User: The target is an SDR family oxidoreductase from Pseudomonadota.

Target sequence: MRGILIIGAERGLGLGLAQALASEGWNVTGTARYGADTTALEKVARVAHVDVTRADQIEALRREIDRSFDVIFLVAGIFGPLHNSVVEATDAEFADIMLTNCFGPIRLAHRLLDRLKPHGTIAVMSSHRGSITLNTEPGLKLDLYRVSKAGLNMLARTLHADHPDLTVLSIHPGWAATTMGTLDGTVEAEISVEESVKGMVDVLKAHIGTGKNLYLDWRGRSLPW

Starting minibinder: MYVKVSKRKIRRTLRKFGITESSIDIFEEVLIEFAKENGGIVTDEAVYLRSGDDLIEVVKMAYAAMPPEDKEHFDKEFQELMKQ

Folding the sequences together gives this model.
């Protein structure tokens, strides 16, 4: 029976992943931030707590975990300020999104490597907005979000370079998954949360243990870095 | 494929944000007019946008039109919803 640790499982895609994997018989541990409602997560997973922006909480999580996992999936992330403009960003806004989407998740992954089974898998919730290749069109300002996900991709790549026996996956969950599941069912996007989650579960199962570093969407298609 | 936004549900969500009814009305108006001008579809119950990028643009436009107190409430709640 496979075990997974999901970082950021209290709601949205992380909760969906916890529910789907538990229904397939996985042993699920999911994290929430302190003070978050964990009622739904408790039904399908062992609950732990962490805020990826807090080094002290990452160390506390490491001490709390008493097992090894086949997969650690870093899901937590934010959109950033609404303007999302590098011209308008304050130092605090820039620091916050980079810490939350990039630095925090990756340093957590590094600190928990000894809680990962040999030939284990690290998955990060990335975005097609993290592709340097794809994001050349003028228009919609997503500067901060884009750079945060590109940075996440880069650090996932260096993690794999330093640990080539691990599998490291950057996964784009589709549109619905990055913005829609959090609007209380208000918006129906290109795909449902359920469809995104099913796709990501299929991606995990297809690539677990391969030793590859891949950038994929929820349908398993390759994305250019 | 279109992104469907329920008129009733979006208003309910925005009320939970704690913004004024006038700002909620502005949001709905911006949503409808954007869709009409940008290849979307408007029905009695919902607005259909071409993509999630269009929805983000609607959010930015509506936000810009809100008074400062409503902007503060919107920022807080939107950031919470957009996590994960």
């Amino acid at each position: 029976m496979r075990g997974i640790l999901i970082i950021g499982a209290e709601r949205g895609l992380g909760l969906g992943l916890a529910q789907a994997l538990a229904s397939e018989g996985w042993n699920v541990t999911g994290t929430a931030r302190y003070g978050a409602d964990t009622t739904a997560l408790e039904k399908v997973a062992r609950v732990a707590h962490v805020d990826v922006t807090r080094a002290d909480q990452i160390e506390a999580l490491r001490r709390e975990i008493d097992r090894s996992f086949d997969v650690i999936f870093l899901v937590a992330g934010i959109f950033g300020p609404l303007h999302n403009s590098v011209v308008e960003a304050t130092d605090a806004e820039f620091a916050d999104i980079m810490l939350t989407n990039c630095f925090g998740p990756i340093r957590l992954a590094h600190r928990l490597l000894d809680r990962l089974k040999p030939h284990g898998t690290i998955a990060v919730m990335s975005s097609h907005r993290g592709s340097i290749t794809l994001n050349t069109e003028p228009g919609l300002k997503l500067d901060l979000y884009r750079v945060s996900k590109a940075g996440l991709n880069m650090l996932a790549r260096t993690l794999h370079a330093d640990h080539p026996d691990l599998t490291v996956l950057s996964i784009h969950p589709g549109w619905a998954a990055t913005t829609m599941g959090t609007l209380d069912g208000t918006v129906e996007a290109e795909i449902s949360v359920e469809e995104s989650v099913k796709g990501m579960v299929d991606v995990l199962k297809a690539h677990i243990g391969t030793g590859k570093n891949l950038y994929l969407d929820w349908r398993g298609r390759s994305l250019p870095w | 494929m279109y992104v469907k936004v329920s008129k009733r549900k979006i208003r309910r969500t925005l009320r939970k944000f704690g913004i004024t009814e006038s700002s909620i009305d502005i949001f709905e108006e911006v949503l409808i007019e954007f869709a009409k001008e940008n290849g979307g579809i408007v029905t009695d119950e919902a607005v259909y946008l071409r993509s999630g990028d269009d929805l983000i643009e609607v959010v930015k436009m509506a936000y810009a039109a809100m008074p400062p107190e409503d902007k503060e409430h919107f920022d807080k709640e939107f950031q919470e919803l957009m996590k994960q």

All structures and binding effects here are computed predictions, not measurements. In the first round, what does Tyr2Phe do to the binder?

Reply: It is predicted to be harmless. Binder Tyr2 sits in a loop and only grazes target Glu188, as does phenylalanine, so the hydroxyl seems to add little. The starting design remains the current lead.

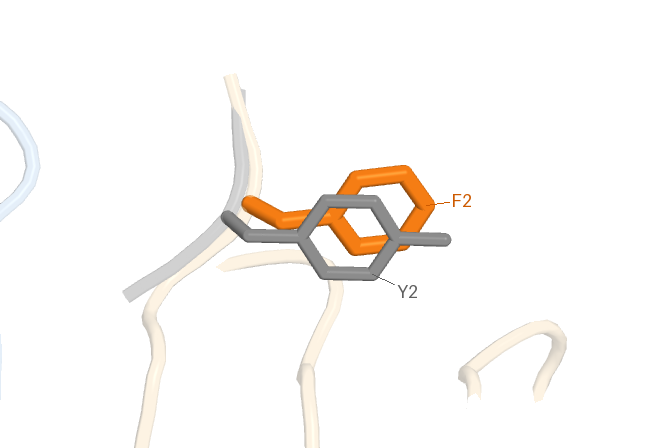
Tyr2Phe, with the old side chain gray and the new one orange; target residues, blue in close-ups, are too distant to appear here. The close-ups each come from a single predicted structure, whose polar contacts are dashed; the text goes by what most predictions agree on, which may be fewer bonds.

User: What about Tyr63Lys, in helix 3?

Reply: The modelled interface deteriorates, and the replacement is dropped. Binder Tyr63 rests against target Leu82, whereas the lysine variant cannot be placed reliably. A flexible, charged side chain is probably a poor substitute for a ring covering an exposed leucine.

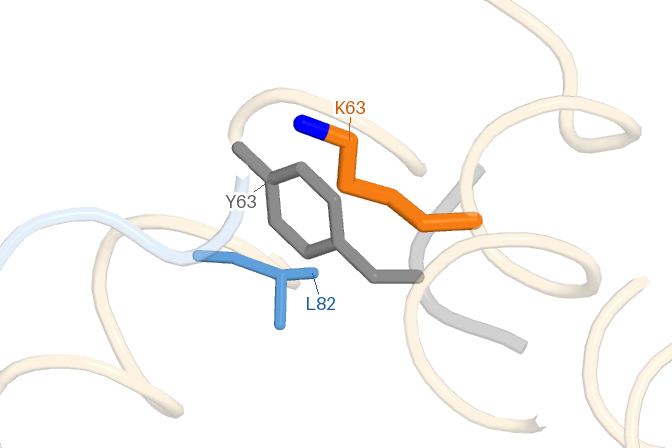
Tyr63Lys beside target Leu82.

User: How does Lys60Gln/Gln79Lys fare?

Reply: Predicted affinity holds about steady, so neither is kept. In helix 3, glutamine preserves Lys60's hydrogen bond to the backbone of target Lys141, and also bonds to and touches target Leu82. In helix 4, Lys79 loses Gln79's bond to the backbone of target Gly80 and finds no lasting partner. Gain and loss may cancel, or both may be minor.

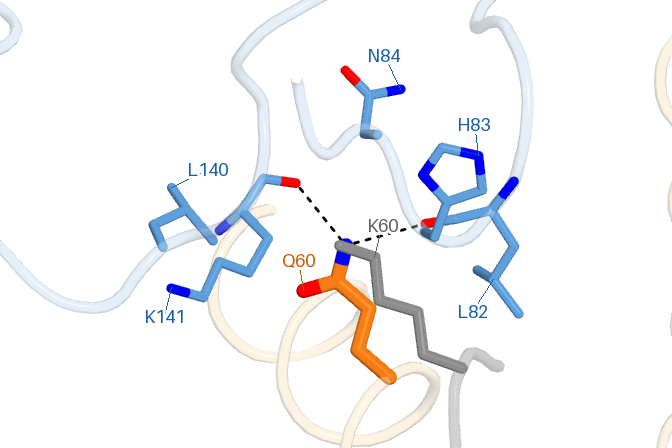
Lys60Gln with target Leu82, His83, Asn84, Leu140 and Lys141.

User: And Lys4Asn, in the first strand?

Reply: This is expected to be neutral, and the current lead stands. Both residues lie against target Glu188 and form a backbone-to-backbone hydrogen bond with it, which needs no particular side chain.

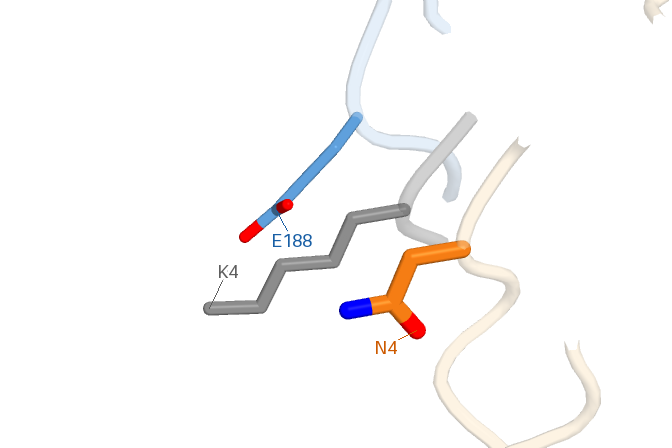
Lys4Asn next to target Glu188.

User: What happens with Ile10Gly, in helix 1?

Reply: The modelled interface is about as good as before, and the replacement is not adopted. Glycine gives up most of isoleucine's contact with target Thr186, while binder Lys9 moves from that threonine to target Gly185. The isoleucine's packing apparently contributes little.

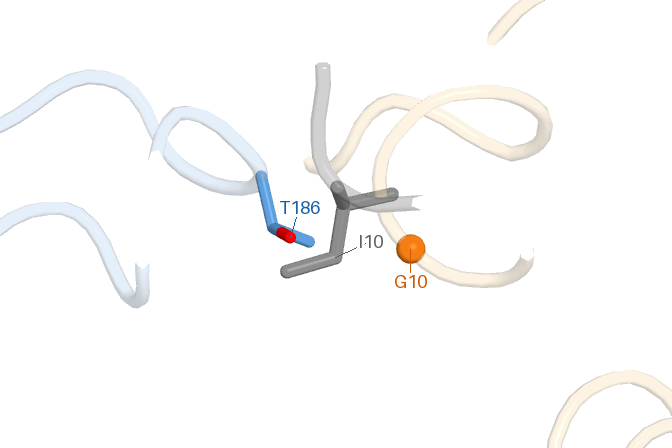
Ile10Gly near target Thr186.

User: Back at position 4, what does Lys4Tyr do?

Reply: Predicted affinity is essentially unchanged, so lysine stays. Tyrosine keeps the same backbone bond and packing with target Glu188. With three quite different side chains performing alike, the main chain is probably what counts here.

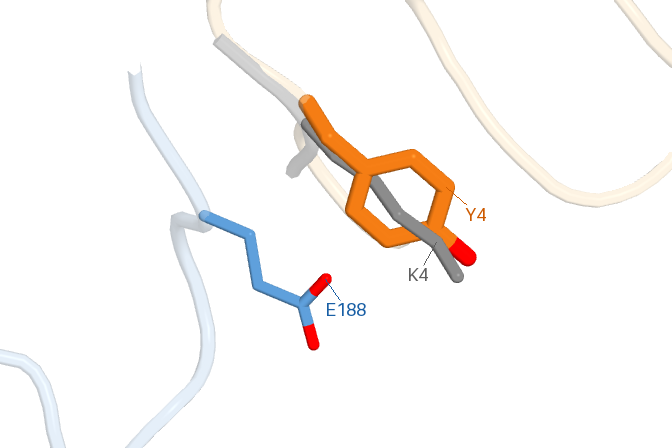
Lys4Tyr alongside target Glu188.

User: How about Gly52Tyr, in helix 3?

Reply: It is expected to hurt and is discarded. Binder Gly52 just reaches target Trp175, and with tyrosine there is no dependable bound arrangement to inspect. A plausible reading is that the helix passes too close to the target to fit a large ring.

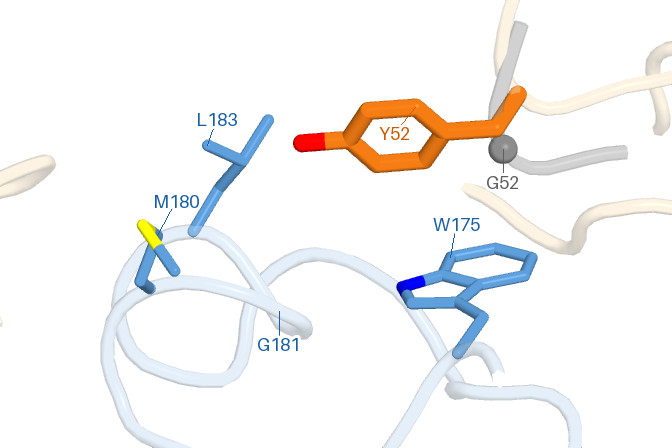
Gly52Tyr with target Trp175, Met180, Gly181 and Leu183.

User: What comes of Lys83Ala, in the binder's tail?

Reply: It is predicted to be harmless, though no improvement, and is not retained. Lys83 leans on target Ile78 but sits near the like charge of target Arg33. Alanine removes that repulsion and only brushes target Arg11, Gly77 and Ile78, so the relief may be offset by lost packing.

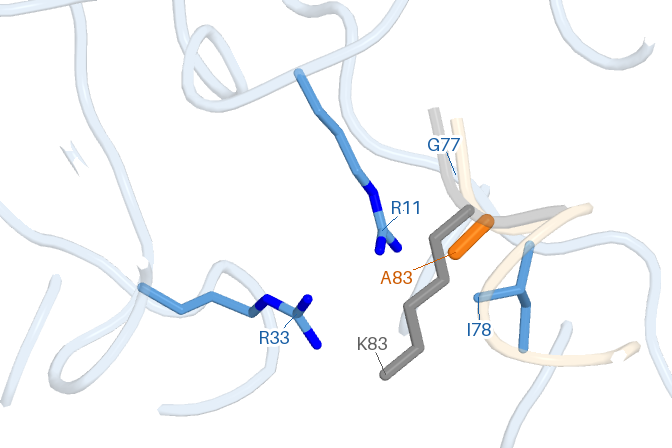
Lys83Ala among target Arg11, Arg33, Gly77 and Ile78.

User: And Met82Asn, in helix 4?

Reply: The modelled interface comes out about level, leaving the current lead in place. Methionine lies against target Phe79. Asparagine contacts target Ile78 and Phe79 and hydrogen-bonds to the backbone of Phe79 and Gly80. However, binder Gln79 and Gln84 lose their bonds to target Gly80 and Gly77, which suggests an even trade of polar contacts.

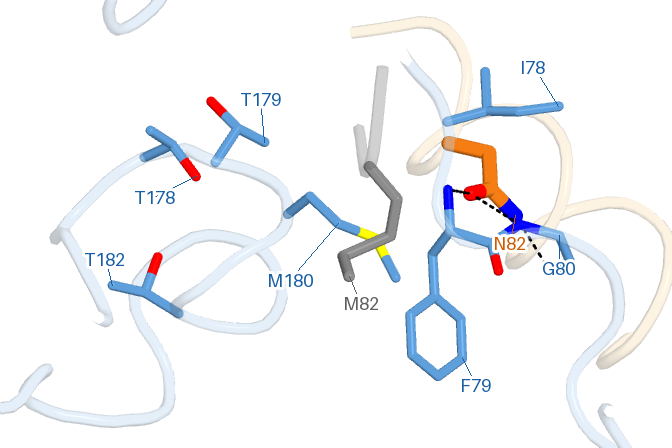
Met82Asn with nearby target residues, including Ile78, Phe79 and Gly80.

User: What does Glu77Phe do in the same helix?

Reply: Predicted affinity increases greatly, and this becomes the current lead. Glu77 has no stable partner, whereas phenylalanine settles against target Leu183. The binder also shifts: its Lys60, Glu80 and Leu81 gain packing with target Leu82, Thr182 and Val187, respectively, while its Val5 and Phe74 lose contacts. Covering a hydrophobic leucine with a broad nonpolar ring probably drives the gain, although the shift may contribute.

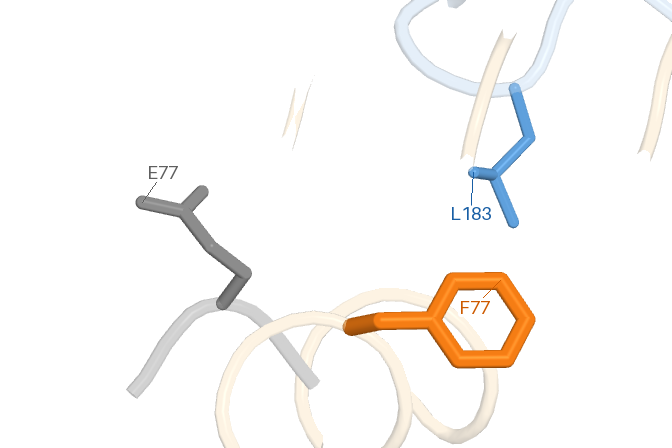
Glu77Phe beside target Leu183, with the old binder laid onto the new pose.

User: On that background, what about Val59Met, in helix 3?

Reply: It is predicted to be helpful and is carried forward. The local contact does not explain why, since methionine touches target Leu82 less than valine does. The benefit may be indirect: binder Phe17 now meets target Leu183, binder Lys60 bonds to the backbone of target His83, and binder Glu80 moves its packing from target Thr182 to Thr179.

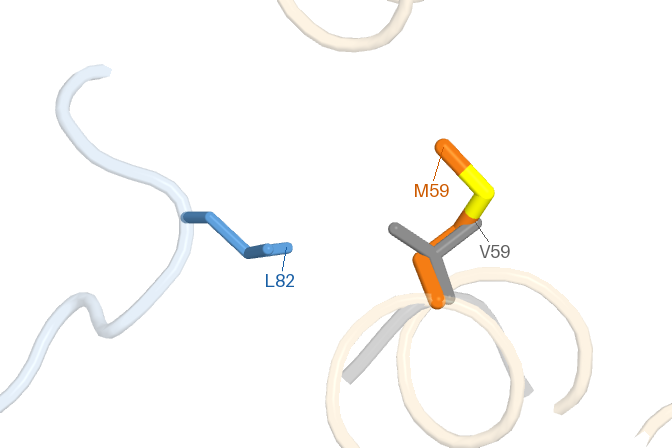
Val59Met near target Leu82.

User: How does Glu80Lys, in helix 4, compare?

Reply: Predicted affinity decreases, so glutamate stays. Binder Glu80 hydrogen-bonds to target Thr182 and lies against Thr179 and Leu183. Lysine keeps only the leucine contact, and binder Phe17 loses its own contact with that leucine. Lysine's charged amine cannot accept a hydrogen bond from threonine as a carboxylate can, which may account for the decline.

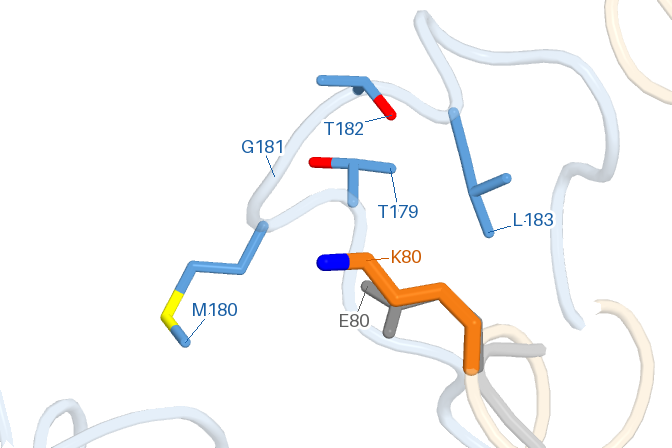
Glu80Lys with the target stretch from Thr179 to Leu183.

User: What is the effect of Phe77Ile?

Reply: The modelled interface deteriorates sharply, and phenylalanine is retained. Isoleucine hardly reaches target Leu183, and binder Phe17 comes away from it too, although binder Thr13 gains a contact there. Since both glutamate and isoleucine fall well short, the position seems to need the ring's reach and flat surface as well as its hydrophobicity.

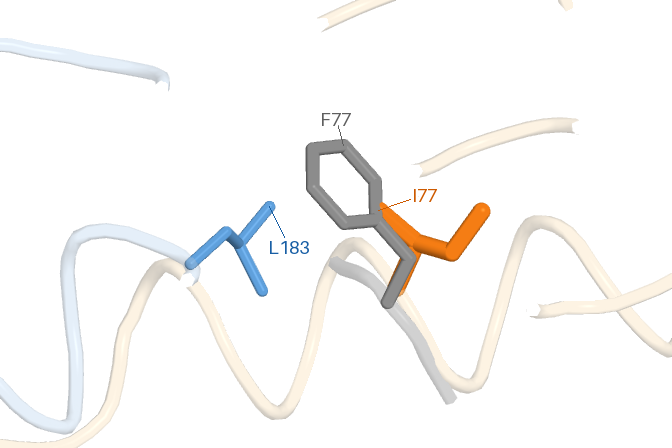
Phe77Ile beside target Leu183.

User: What about Ile10Gly/Glu57Lys?

Reply: The pair is expected to help, and both enter the current lead. Gly10 again has little contact with target Thr186. In helix 3, Lys57 rests on target Leu140, which glutamate only skims. Binder Thr13 and Asp75 gain hydrogen bonds to the backbone of target Leu183 and Leu82, while binder Lys9 and Gln79 lose bonds elsewhere. Lysine's longer hydrocarbon stem may suit the leucine, and Ile10Gly alone is neutral in the starting design. That is a different background, however, and Glu57Lys is never tested alone, so the credit stays with the pair.

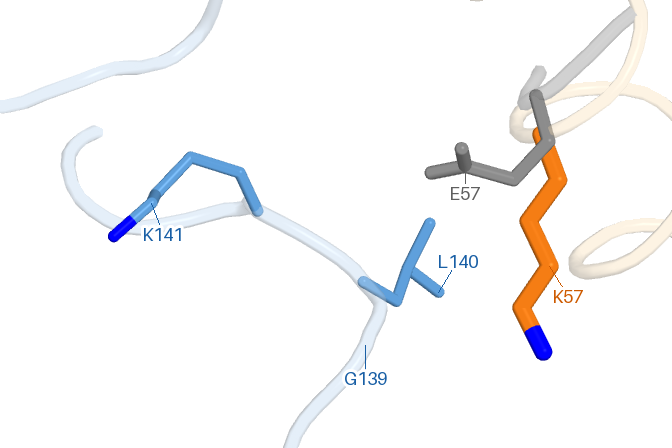
Glu57Lys with target Gly139, Leu140 and Lys141.

User: And Thr13Leu, in helix 1?

Reply: This replacement is predicted to be harmful and is left out. Binder Thr13 hydrogen-bonds to target Thr186 and to the backbone of target Leu183. Leucine touches Thr186 but has no hydroxyl to make either bond, and binder Leu55 and Ile56 lose packing with target Val187 and Leu142. A small polar side chain appears to suit this spot better.

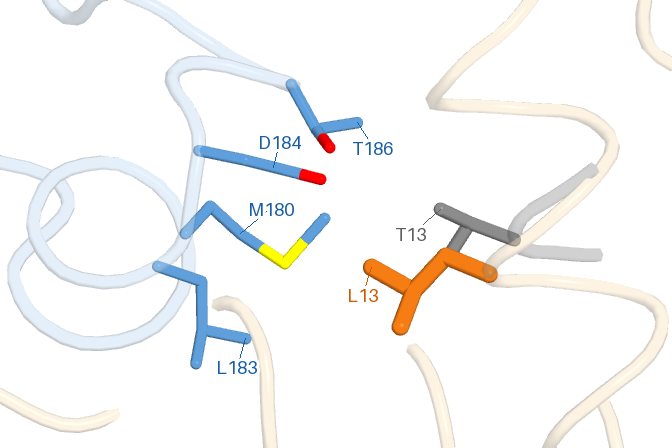
Thr13Leu among target Met180, Leu183, Asp184 and Thr186.

User: How does a round with Arg12His/Leu55Ile turn out?

Reply: Predicted affinity decreases, and the current lead is unchanged. In helix 1, Arg12 forms a salt bridge with target Asp184, which the shorter, mostly neutral histidine does not maintain. In helix 3, Leu55 contacts target Val187, whereas isoleucine meets target Trp175. Binder Thr13 and Asp75 also lose their bonds to the target backbone. The missing salt bridge is a plausible cause, but the two replacements cannot be judged separately.

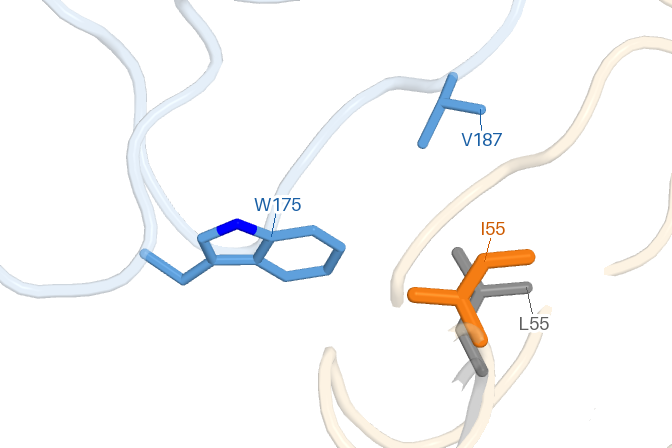
Leu55Ile with target Trp175 and Val187.

User: Which design is best overall, and what does this target want from a binder?

Reply: The best carries Ile10Gly/Glu57Lys/Val59Met/Glu77Phe, and its modelled interface improves greatly on the start.

Its sequence: MYVKVSKRKGRRTLRKFGITESSIDIFEEVLIEFAKENGGIVTDEAVYLRSGDDLIKVMKMAYAAMPPEDKEHFDKFFQELMKQ

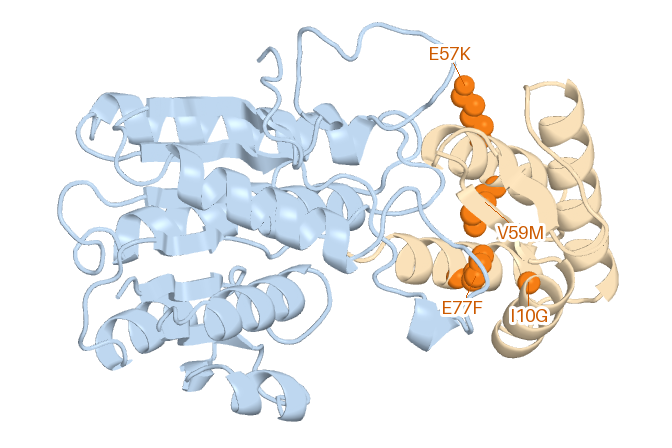
The final complex, with the target pale blue, the binder pale orange and side chains that differ from the start as orange spheres.

Above all, the predictions favor phenylalanine at binder position 77, covering target Leu183 together with binder Phe17 and Leu81. Around that hydrophobic patch they favor matched polar partners: binder Glu80 for target Thr182, binder Thr13 for target Thr186 and the Leu183 backbone, and possibly binder Arg12 for target Asp184.

Along helix 3, they favor Tyr63 and Met59 near target Leu82, and a tiny residue at position 52. Binder Lys57 against target Leu140 and binder Leu55 against target Val187 also belong to the preferred design, though the evidence for each comes from paired replacements. Binder position 4 pairs with target Glu188 through its backbone and accepts varied side chains, while positions 2, 10, 82 and 83 tolerate the replacements tried.

The predictions argue against isoleucine or glutamate at binder position 77, lysine at 63 or 80, a bulky ring at 52, and trading the hydroxyl at 13 for a larger nonpolar side chain.